The target is a DUF899 family protein from Pseudomonadota, possibly a single domain of it: MKDYEFQTLNGPARLSALFADRDRLLMIHNMGGGCRYCTTWADGINGVLRHLEEAMAVVLVSKDPPDVQRRLAEDRGWRMRMASHGGGPYMTEQSIGEGNYPGAVVYELEGGKILRRGRAPFGPGDLYSPLWHFLALAGVPAEEFTPQFHYWRRPQKMDDGGENLKD

The starting binder is a 78-residue minibinder: RDYEDMSDEERRAYRRARADRFLERGLRMMARLLKDPDPSPAELEQMIEMFAFQLGMYRGNEDLRERFREALEALERR

Here is the predicted structure of the unmutated complex.
Amino acid sequence: MKDYEFQTLNGPARLSALFADRDRLLMIHNMGGGCRYCTTWADGINGVLRHLEEAMAVVLVSKDPPDVQRRLAEDRGWRMRMASHGGGPYMTEQSIGEGNYPGAVVYELEGGKILRRGRAPFGPGDLYSPLWHFLALAGVPAEEFTPQFHYWRRPQKMDDGGENLKD
Amino acid sequence: RDYEDMSDEERRAYRRARADRFLERGLRMMARLLKDPDPSPAELEQMIEMFAFQLGMYRGNEDLRERFREALEALERR
């Protein structure tokens, strides 16, 4: 498959280079810093990152420019590497849903070729986020729960996340 | 529209509209996967689990709910 180009804080990087010294790459598709839902998946993945990285390379990809990605990662404490597709061919051709959609794709590097091993979209109740399942176990209706970047004490509520949310 | 300035009734309406948008997006995703001749097992498993969860919590438009259920049942038969 195509060796797509991304932008990083260290300049351009090809998909093949994102594997580093591994032969498996978990690519986390994130809609960008404006999506509160995507933030919860990245938070969760960050929490298990050391375990994932024992088995594979991990990179979070979004349309955001690298400087925006850095500020987000610093605010959230995210430790995974990040890359920007800038809304280009990678997003259009490798997205699991319509365009800019969250999910996970696993690539393999085999004999110098990049193969897609699998992909899965993210969404409330999926297999890759325990948040929604803990809410259900606790009897908290998922449609009444709204992810936020920050859960502040005083009645400051942020707008709901989503593909059409404007800051 | 600022969520913090909404009444409780307006917030409930906003959340209902959001739930509709999630199901409508899910319908489009399932439609595309149903046309895929070789979907990955991981994609099928994830979408089935995720959409069964979302269907189970949905309390909105009955026509949309029924259409979503039918699509999910078709996906499960794959």

The site is built largely from loops. The binder's second helix follows the target's Arg119–Tyr128 segment toward Trp132, His133 and Ala142, while its first helix meets the target's Tyr37, Glu98, Tyr101 and Thr146. All structures and binding outcomes here are computed, and none comes from an assay. Each trial alters the current lead, initially the starting binder.

The first trial is R11K+E49K+M50I. Binder Arg11, in the first helix, has no stable partner. In the second helix, Glu49 rests on target Leu127 and Met50 on target Pro121, Gly123 and Asp126. All told, the variant is predicted to bind more weakly. No reliable binding mode emerges, perhaps because branched isoleucine follows this shallow surface less well than flexible methionine.

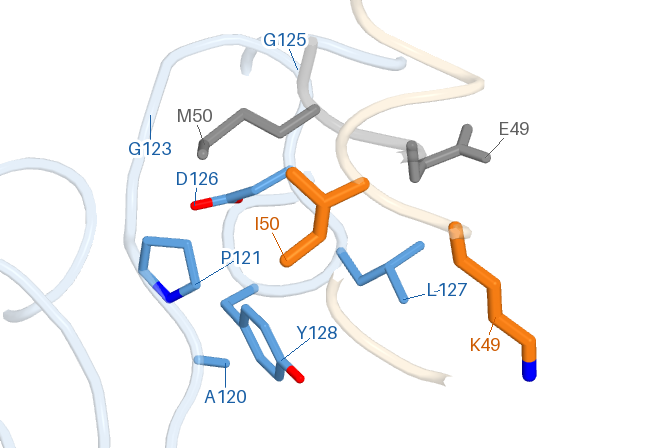
M50I and E49K near target Pro121, Gly123, Asp126 and Leu127, with old side chains gray, new ones orange and target residues blue. The close-ups each come from a single predicted structure, whose polar contacts are dashed; the text counts only contacts that most of the models share.

Next is E4R+F53H+Q54V. Binder Glu4, in the N-terminal loop, grazes target Pro155. In the second helix, Phe53 lies among target Pro124, Gly125, Trp132, His133 and Ala142, and Gln54 hydrogen-bonds to the Pro124 backbone. The sequence containing these substitutions is predicted to bind far more loosely. Its placement is uncertain, but histidine is more polar than phenylalanine and valine has no side-chain hydrogen-bond donor, so either could be costly.

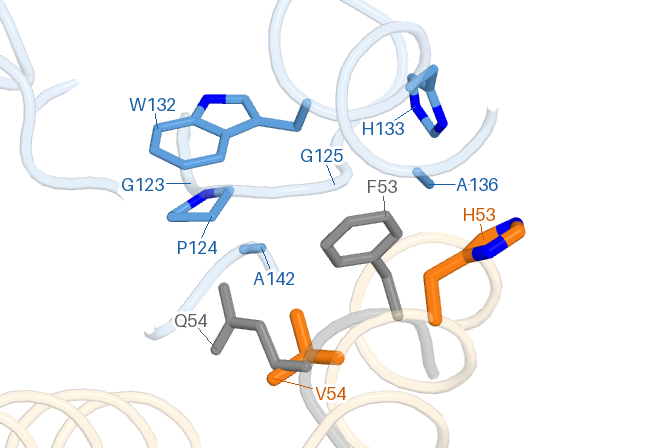
F53H and Q54V laid onto the earlier pose, near target Pro124, Trp132 and His133.

Y58W+R59G alters the loop after the second helix, where binder Tyr58 has no lasting contact and Arg59 brushes target Glu143. With both in place, the binder roughly matches the current lead in predicted binding, and the lead stays. Trp58 reaches target Pro124, Ala142 and Glu143, and the Gly59 backbone bonds to Glu143. Binder Met57 takes over the Pro124 contact from Phe53, so gains and losses may cancel.

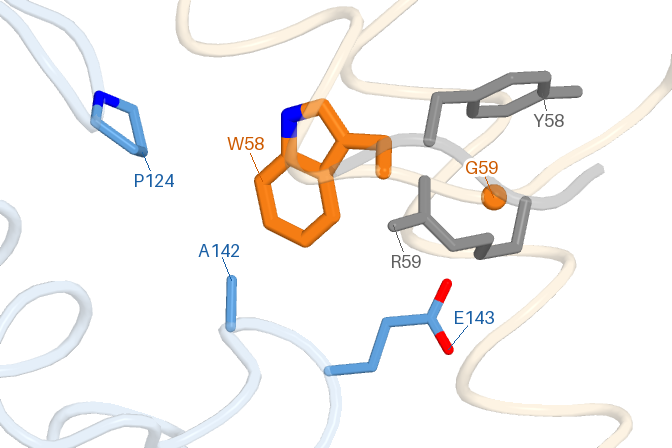
Y58W and R59G beside target Pro124, Ala142 and Glu143.

In R1E+E4K+E43K, binder Arg1 starts without a partner, Glu4 grazes target Pro155, and Glu43, in the second helix, forms a salt bridge with target Arg119. It seems that the combination is highly unfavorable to predicted binding. No dependable complex is obtained. A plausible cause is that Lys43 turns attraction to Arg119 into repulsion.

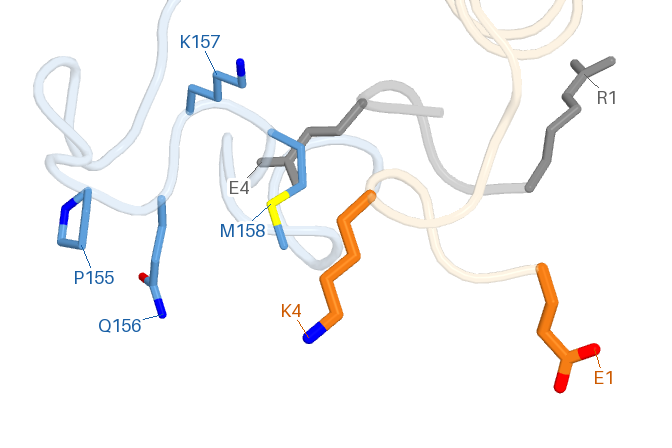
E4K and R1E near target Pro155, Gln156, Lys157 and Met158.

E43D+E45V+M50S lies wholly in the second helix. Binder Glu43 pairs with target Arg119, Glu45 skims Leu127, and Met50 covers Pro121, Gly123 and Asp126. Overall, this variant is computed to bind much more weakly. It has no well-defined position on the target. Aspartate may be too short for the salt bridge, and serine offers little of methionine's nonpolar surface.

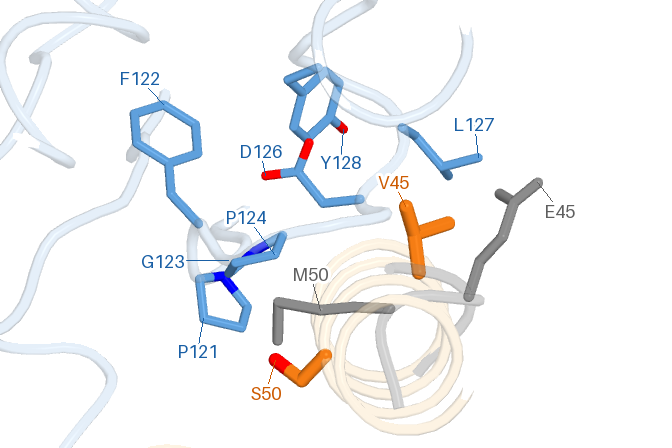
M50S and E45V laid onto the earlier pose, near target Pro121, Gly123, Asp126 and Leu127.

The following trial is R18E+R25M+A42L. In the first helix, binder Arg18 hydrogen-bonds to target Tyr37 and Thr146, and Arg25 lies on Tyr101 and pairs with Glu163. Ala42, in the second helix, just reaches target Arg119. The resulting sequence is predicted to bind more tightly and becomes the current lead.

Glu18 rests on target Thr146, while Met25 and Leu42 have no steady partners. The binder also shifts. Its Met29 leaves target Pro121, its Glu4 meets Trp152 and bonds backbone to backbone with Arg154, and its Asp5 forms a salt bridge with Arg154. The benefit may come from this newly engaged N-terminus, though no single substitution can be credited.

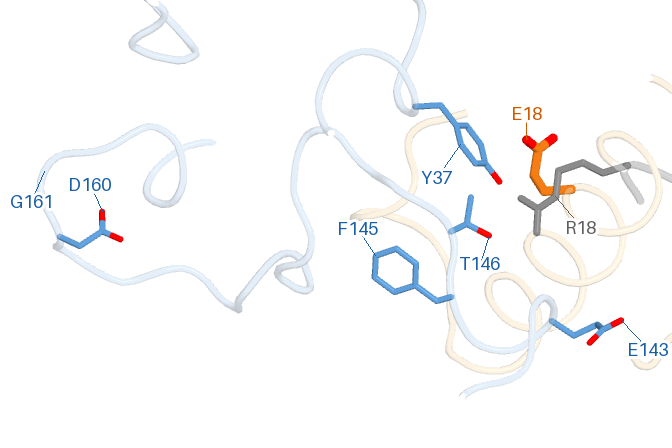
R18E near target Tyr37, Phe145 and Thr146.

Q46N+M57F+R59K follows. Binder Gln46, in the second helix, touches target Pro121 and Leu127 and hydrogen-bonds to Tyr128. Met57, at that helix's end, lies against target Trp132, Leu135, Pro141 and Ala142. Arg59 touches Pro141 and bonds through its backbone to Glu143. With these substitutions, the binder is predicted to underperform the current lead. Asn46 bonds to the target backbone at Pro121 and Leu127, but Phe57 keeps only Trp132 and Ala142, and Lys59 disengages. Together with the broken Glu43–Arg119 salt bridge, those losses could explain the decline.

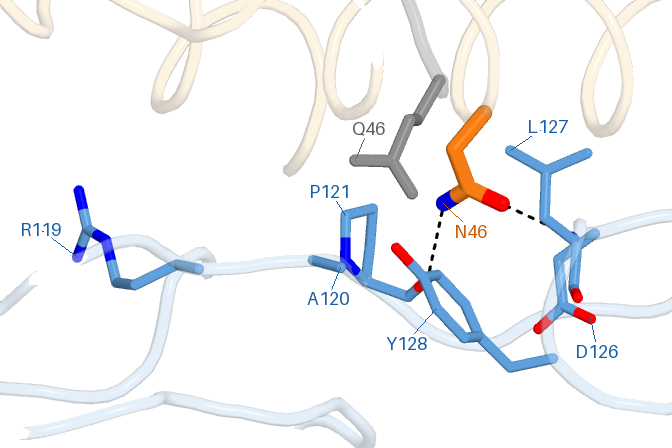
Q46N beside target Pro121, Leu127 and Tyr128.

E45L+G56P changes two second-helix residues that have no regular contact with the target. The pair appears unfavorable to modelled binding. Leu45 stays free and Pro56 only brushes target Glu143, while binder Glu4, Asp5 and Asp8 lose their bonds to target Arg153 and Arg154. Proline may distort the helix end and displace the binder, despite contacts gained at target Glu98 and Pro121.

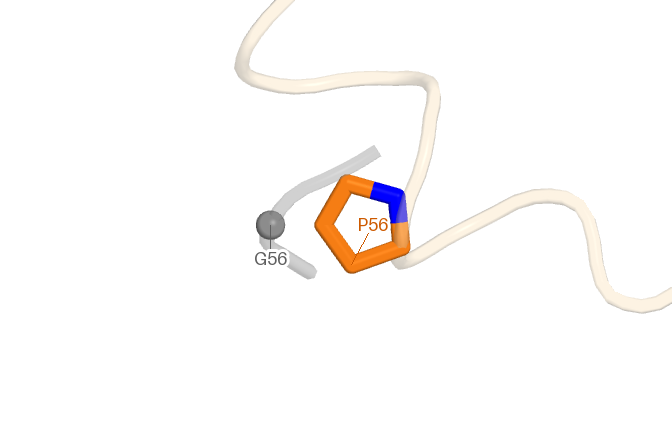
G56P, with no target residue close enough to be drawn.

In Y14S+R21M+E43M, binder Tyr14 of the first helix begins hydrogen-bonded to target Arg36 and resting on Thr146. Arg21 skims target Tyr37, and Glu43 touches Ile96 and pairs with Arg119. Taken together, the substitutions weaken predicted binding. Ser14 and Met21 hold nothing, Met43 only grazes target Arg119 and Pro121, and the same N-terminal bonds disappear. Losing the ring at 14 and the charge at 43 may loosen both helices.

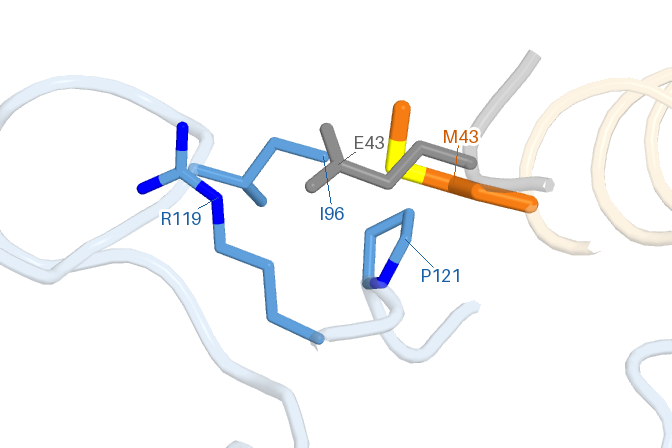
E43M near target Ile96, Arg119 and Pro121.

R16E+M47L+F53Y spans both helices. Binder Arg16 leans on target Glu143, Met47 on Ile96 and Pro121, and Phe53 on Pro124, Gly125, Trp132, His133 and Ala136. The sequence containing all three is expected to bind far more loosely. The model finds no convincing arrangement. Glu16 would face a like charge, and the Tyr53 hydroxyl may not suit a largely nonpolar pocket.

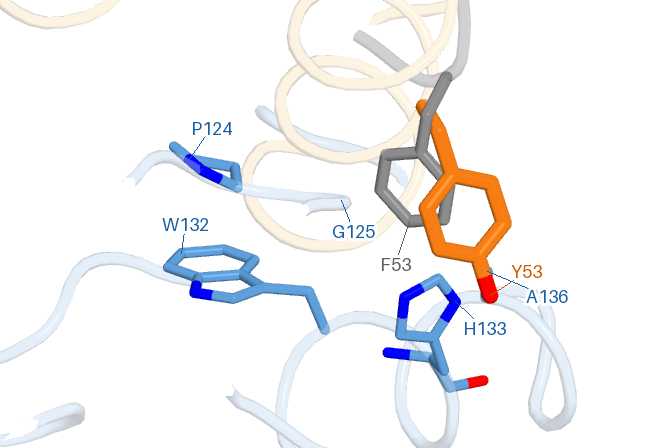
F53Y laid onto the earlier pose, among target Pro124, Trp132, His133 and Ala136.

Then comes E49V+R59K. Binder Glu49 now has no steady partner, while Arg59 contacts target Pro141 and Glu143. With this pair in place, the binder falls far short of the current lead in predicted binding. No trustworthy pose is available to explain the drop. Lys59 has appeared in both of the unfavorable combinations that alter this position, but valine's poor helix propensity could also matter.

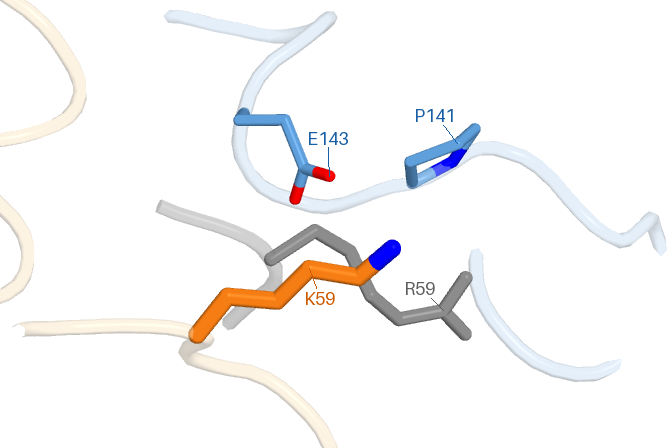
R59K beside target Pro141 and Glu143.

Y14L+E18D+E43F replaces binder Tyr14, which contacts target Arg36 and Thr146, Glu18, which also meets Thr146, and Glu43, the partner of Arg119. The set seems unfavorable to computed binding. Leu14 keeps Thr146, Asp18 bonds to target Arg36 and Tyr37, and Phe43 spreads over Ile96 and Arg119–Pro121. However, the Arg119 salt bridge is gone, and the binder's N-terminus trades its bonds to Arg154 for new ones to Arg153. The added contacts apparently do not compensate.

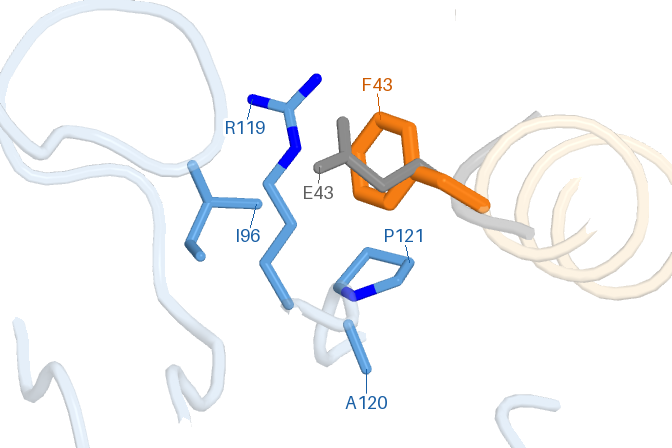
E43F against target Ile96, Arg119, Ala120 and Pro121.

F22M+Q46N+M57F revisits two earlier substitutions. Binder Phe22, in the first helix, lies on target Tyr37 and Pro124. Gln46 bonds to Tyr128, and Met57 occupies the patch around Trp132 and Ala142. All told, the variant is predicted to bind more strongly, and it becomes the current lead.

Met22 keeps the same partners, and Asn46 touches the target only lightly. Phe57 retains target Trp132, Leu135, Pro141 and the backbone bond to Ala142, and its ring may fill this nonpolar patch better. Q46N+M57F fared worse alongside R59K, which suggests that retaining Arg59, adding Met22, or both make the difference.

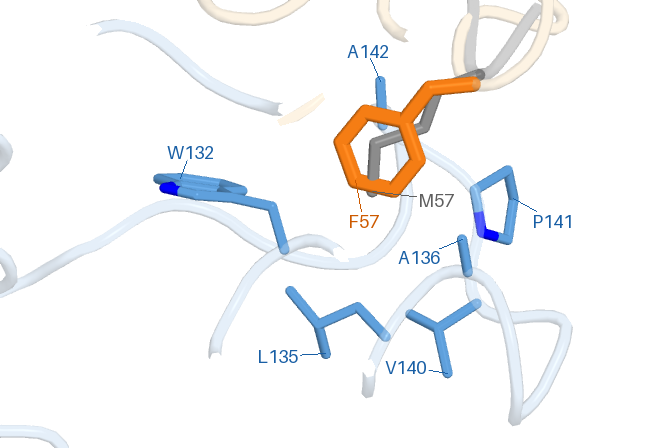
M57F among target Trp132, Leu135, Pro141 and Ala142.

In D2L+F53Y, binder Asp2 starts in a salt bridge with target Arg154, and Phe53 in its pocket beside Trp132 and His133. The sequence containing this pair is predicted to bind much more loosely. Leu2 has no partner. Tyr53 exchanges target His133 and Ala136 for Ala142, and binder Phe57 loses Trp132. The hydroxyl may unseat the ring, consistent with the earlier Tyr53 variant, although the lost salt bridge could contribute.

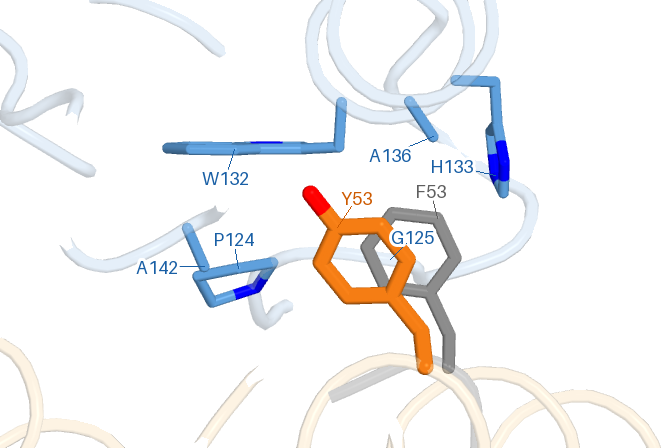
F53Y near target Pro124, Trp132, His133 and Ala142.

Y14F+A19S+F57M involves binder Tyr14 on target Thr146, Ala19 of the first helix on Ala142 and Glu143, and Phe57 on the Trp132 patch. With these substitutions, the binder is modelled to underperform the current lead. Phe14 moves to target Arg36, Ser19 loses Ala142, and binder Gly60 releases Glu143. Met57 keeps the ring's partners, so the result fits a preference for phenylalanine without establishing one.

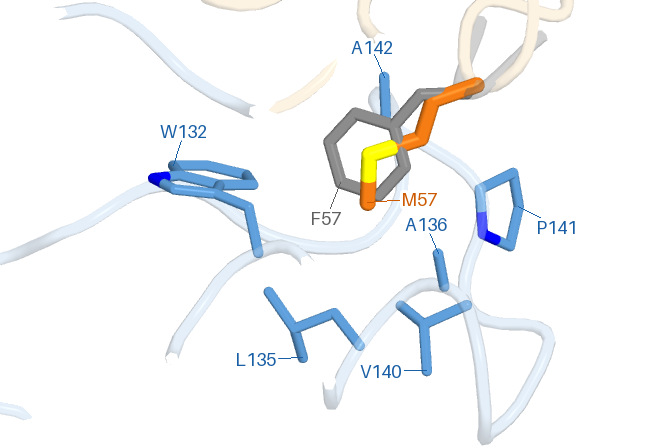
F57M beside target Trp132, Leu135, Pro141 and Ala142.

R1F+M47Y changes binder Arg1, which brushes target Arg36, and Met47, which rests on target Ile96 and Pro121. It seems that the pair is favorable to predicted binding, and it is carried forward. Phe1 makes no stable contact. Tyr47 keeps both partners and adds a hydrogen bond to the backbone of target Gly97. That bond is the likelier source of the gain, although the two substitutions are not tested apart.

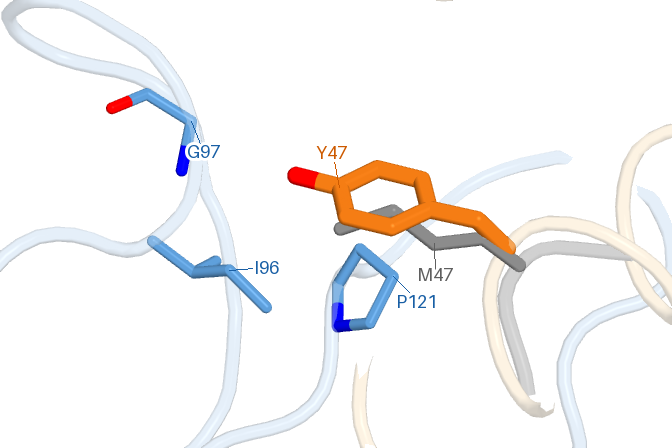
M47Y beside target Ile96, Gly97 and Pro121.

This variant is the best overall, with a confidently modelled interface and far stronger predicted binding than the starting binder. It carries R1F+R18E+F22M+R25M+A42L+Q46N+M47Y+M57F: FDYEDMSDEERRAYRRAEADRMLEMGLRMMARLLKDPDPSPLELENYIEMFAFQLGFYRGNEDLRERFREALEALERR

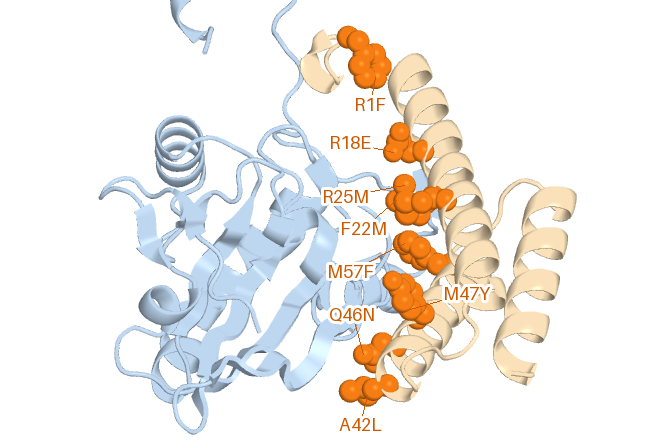
The whole final complex, with the target pale blue, the binder pale orange and side chains that differ from the start as orange spheres.

The predictions favor a binder whose second helix lays nonpolar side chains along the target's loops: methionine at 50 over Pro121 and Gly123, and phenylalanines at 53 and 57 around Trp132. Polar groups appear useful where they have a definite partner, with binder Glu43 facing target Arg119, and Tyr47 and Gln54 reaching the target backbone at Gly97 and Pro124. Beyond that helix, the favored design has Tyr14 and Glu18 on target Thr146, Met22 on Tyr37 and Pro124, Arg59 beside Pro141, and an acidic N-terminal region against Arg153 and Arg154.

The predictions disfavor a polar ring at binder position 53, a small or branched residue at 50, any tested replacement of Glu43 or Tyr14, proline at 56 and lysine at 59. Because every trial combines substitutions, each of these preferences remains an inference.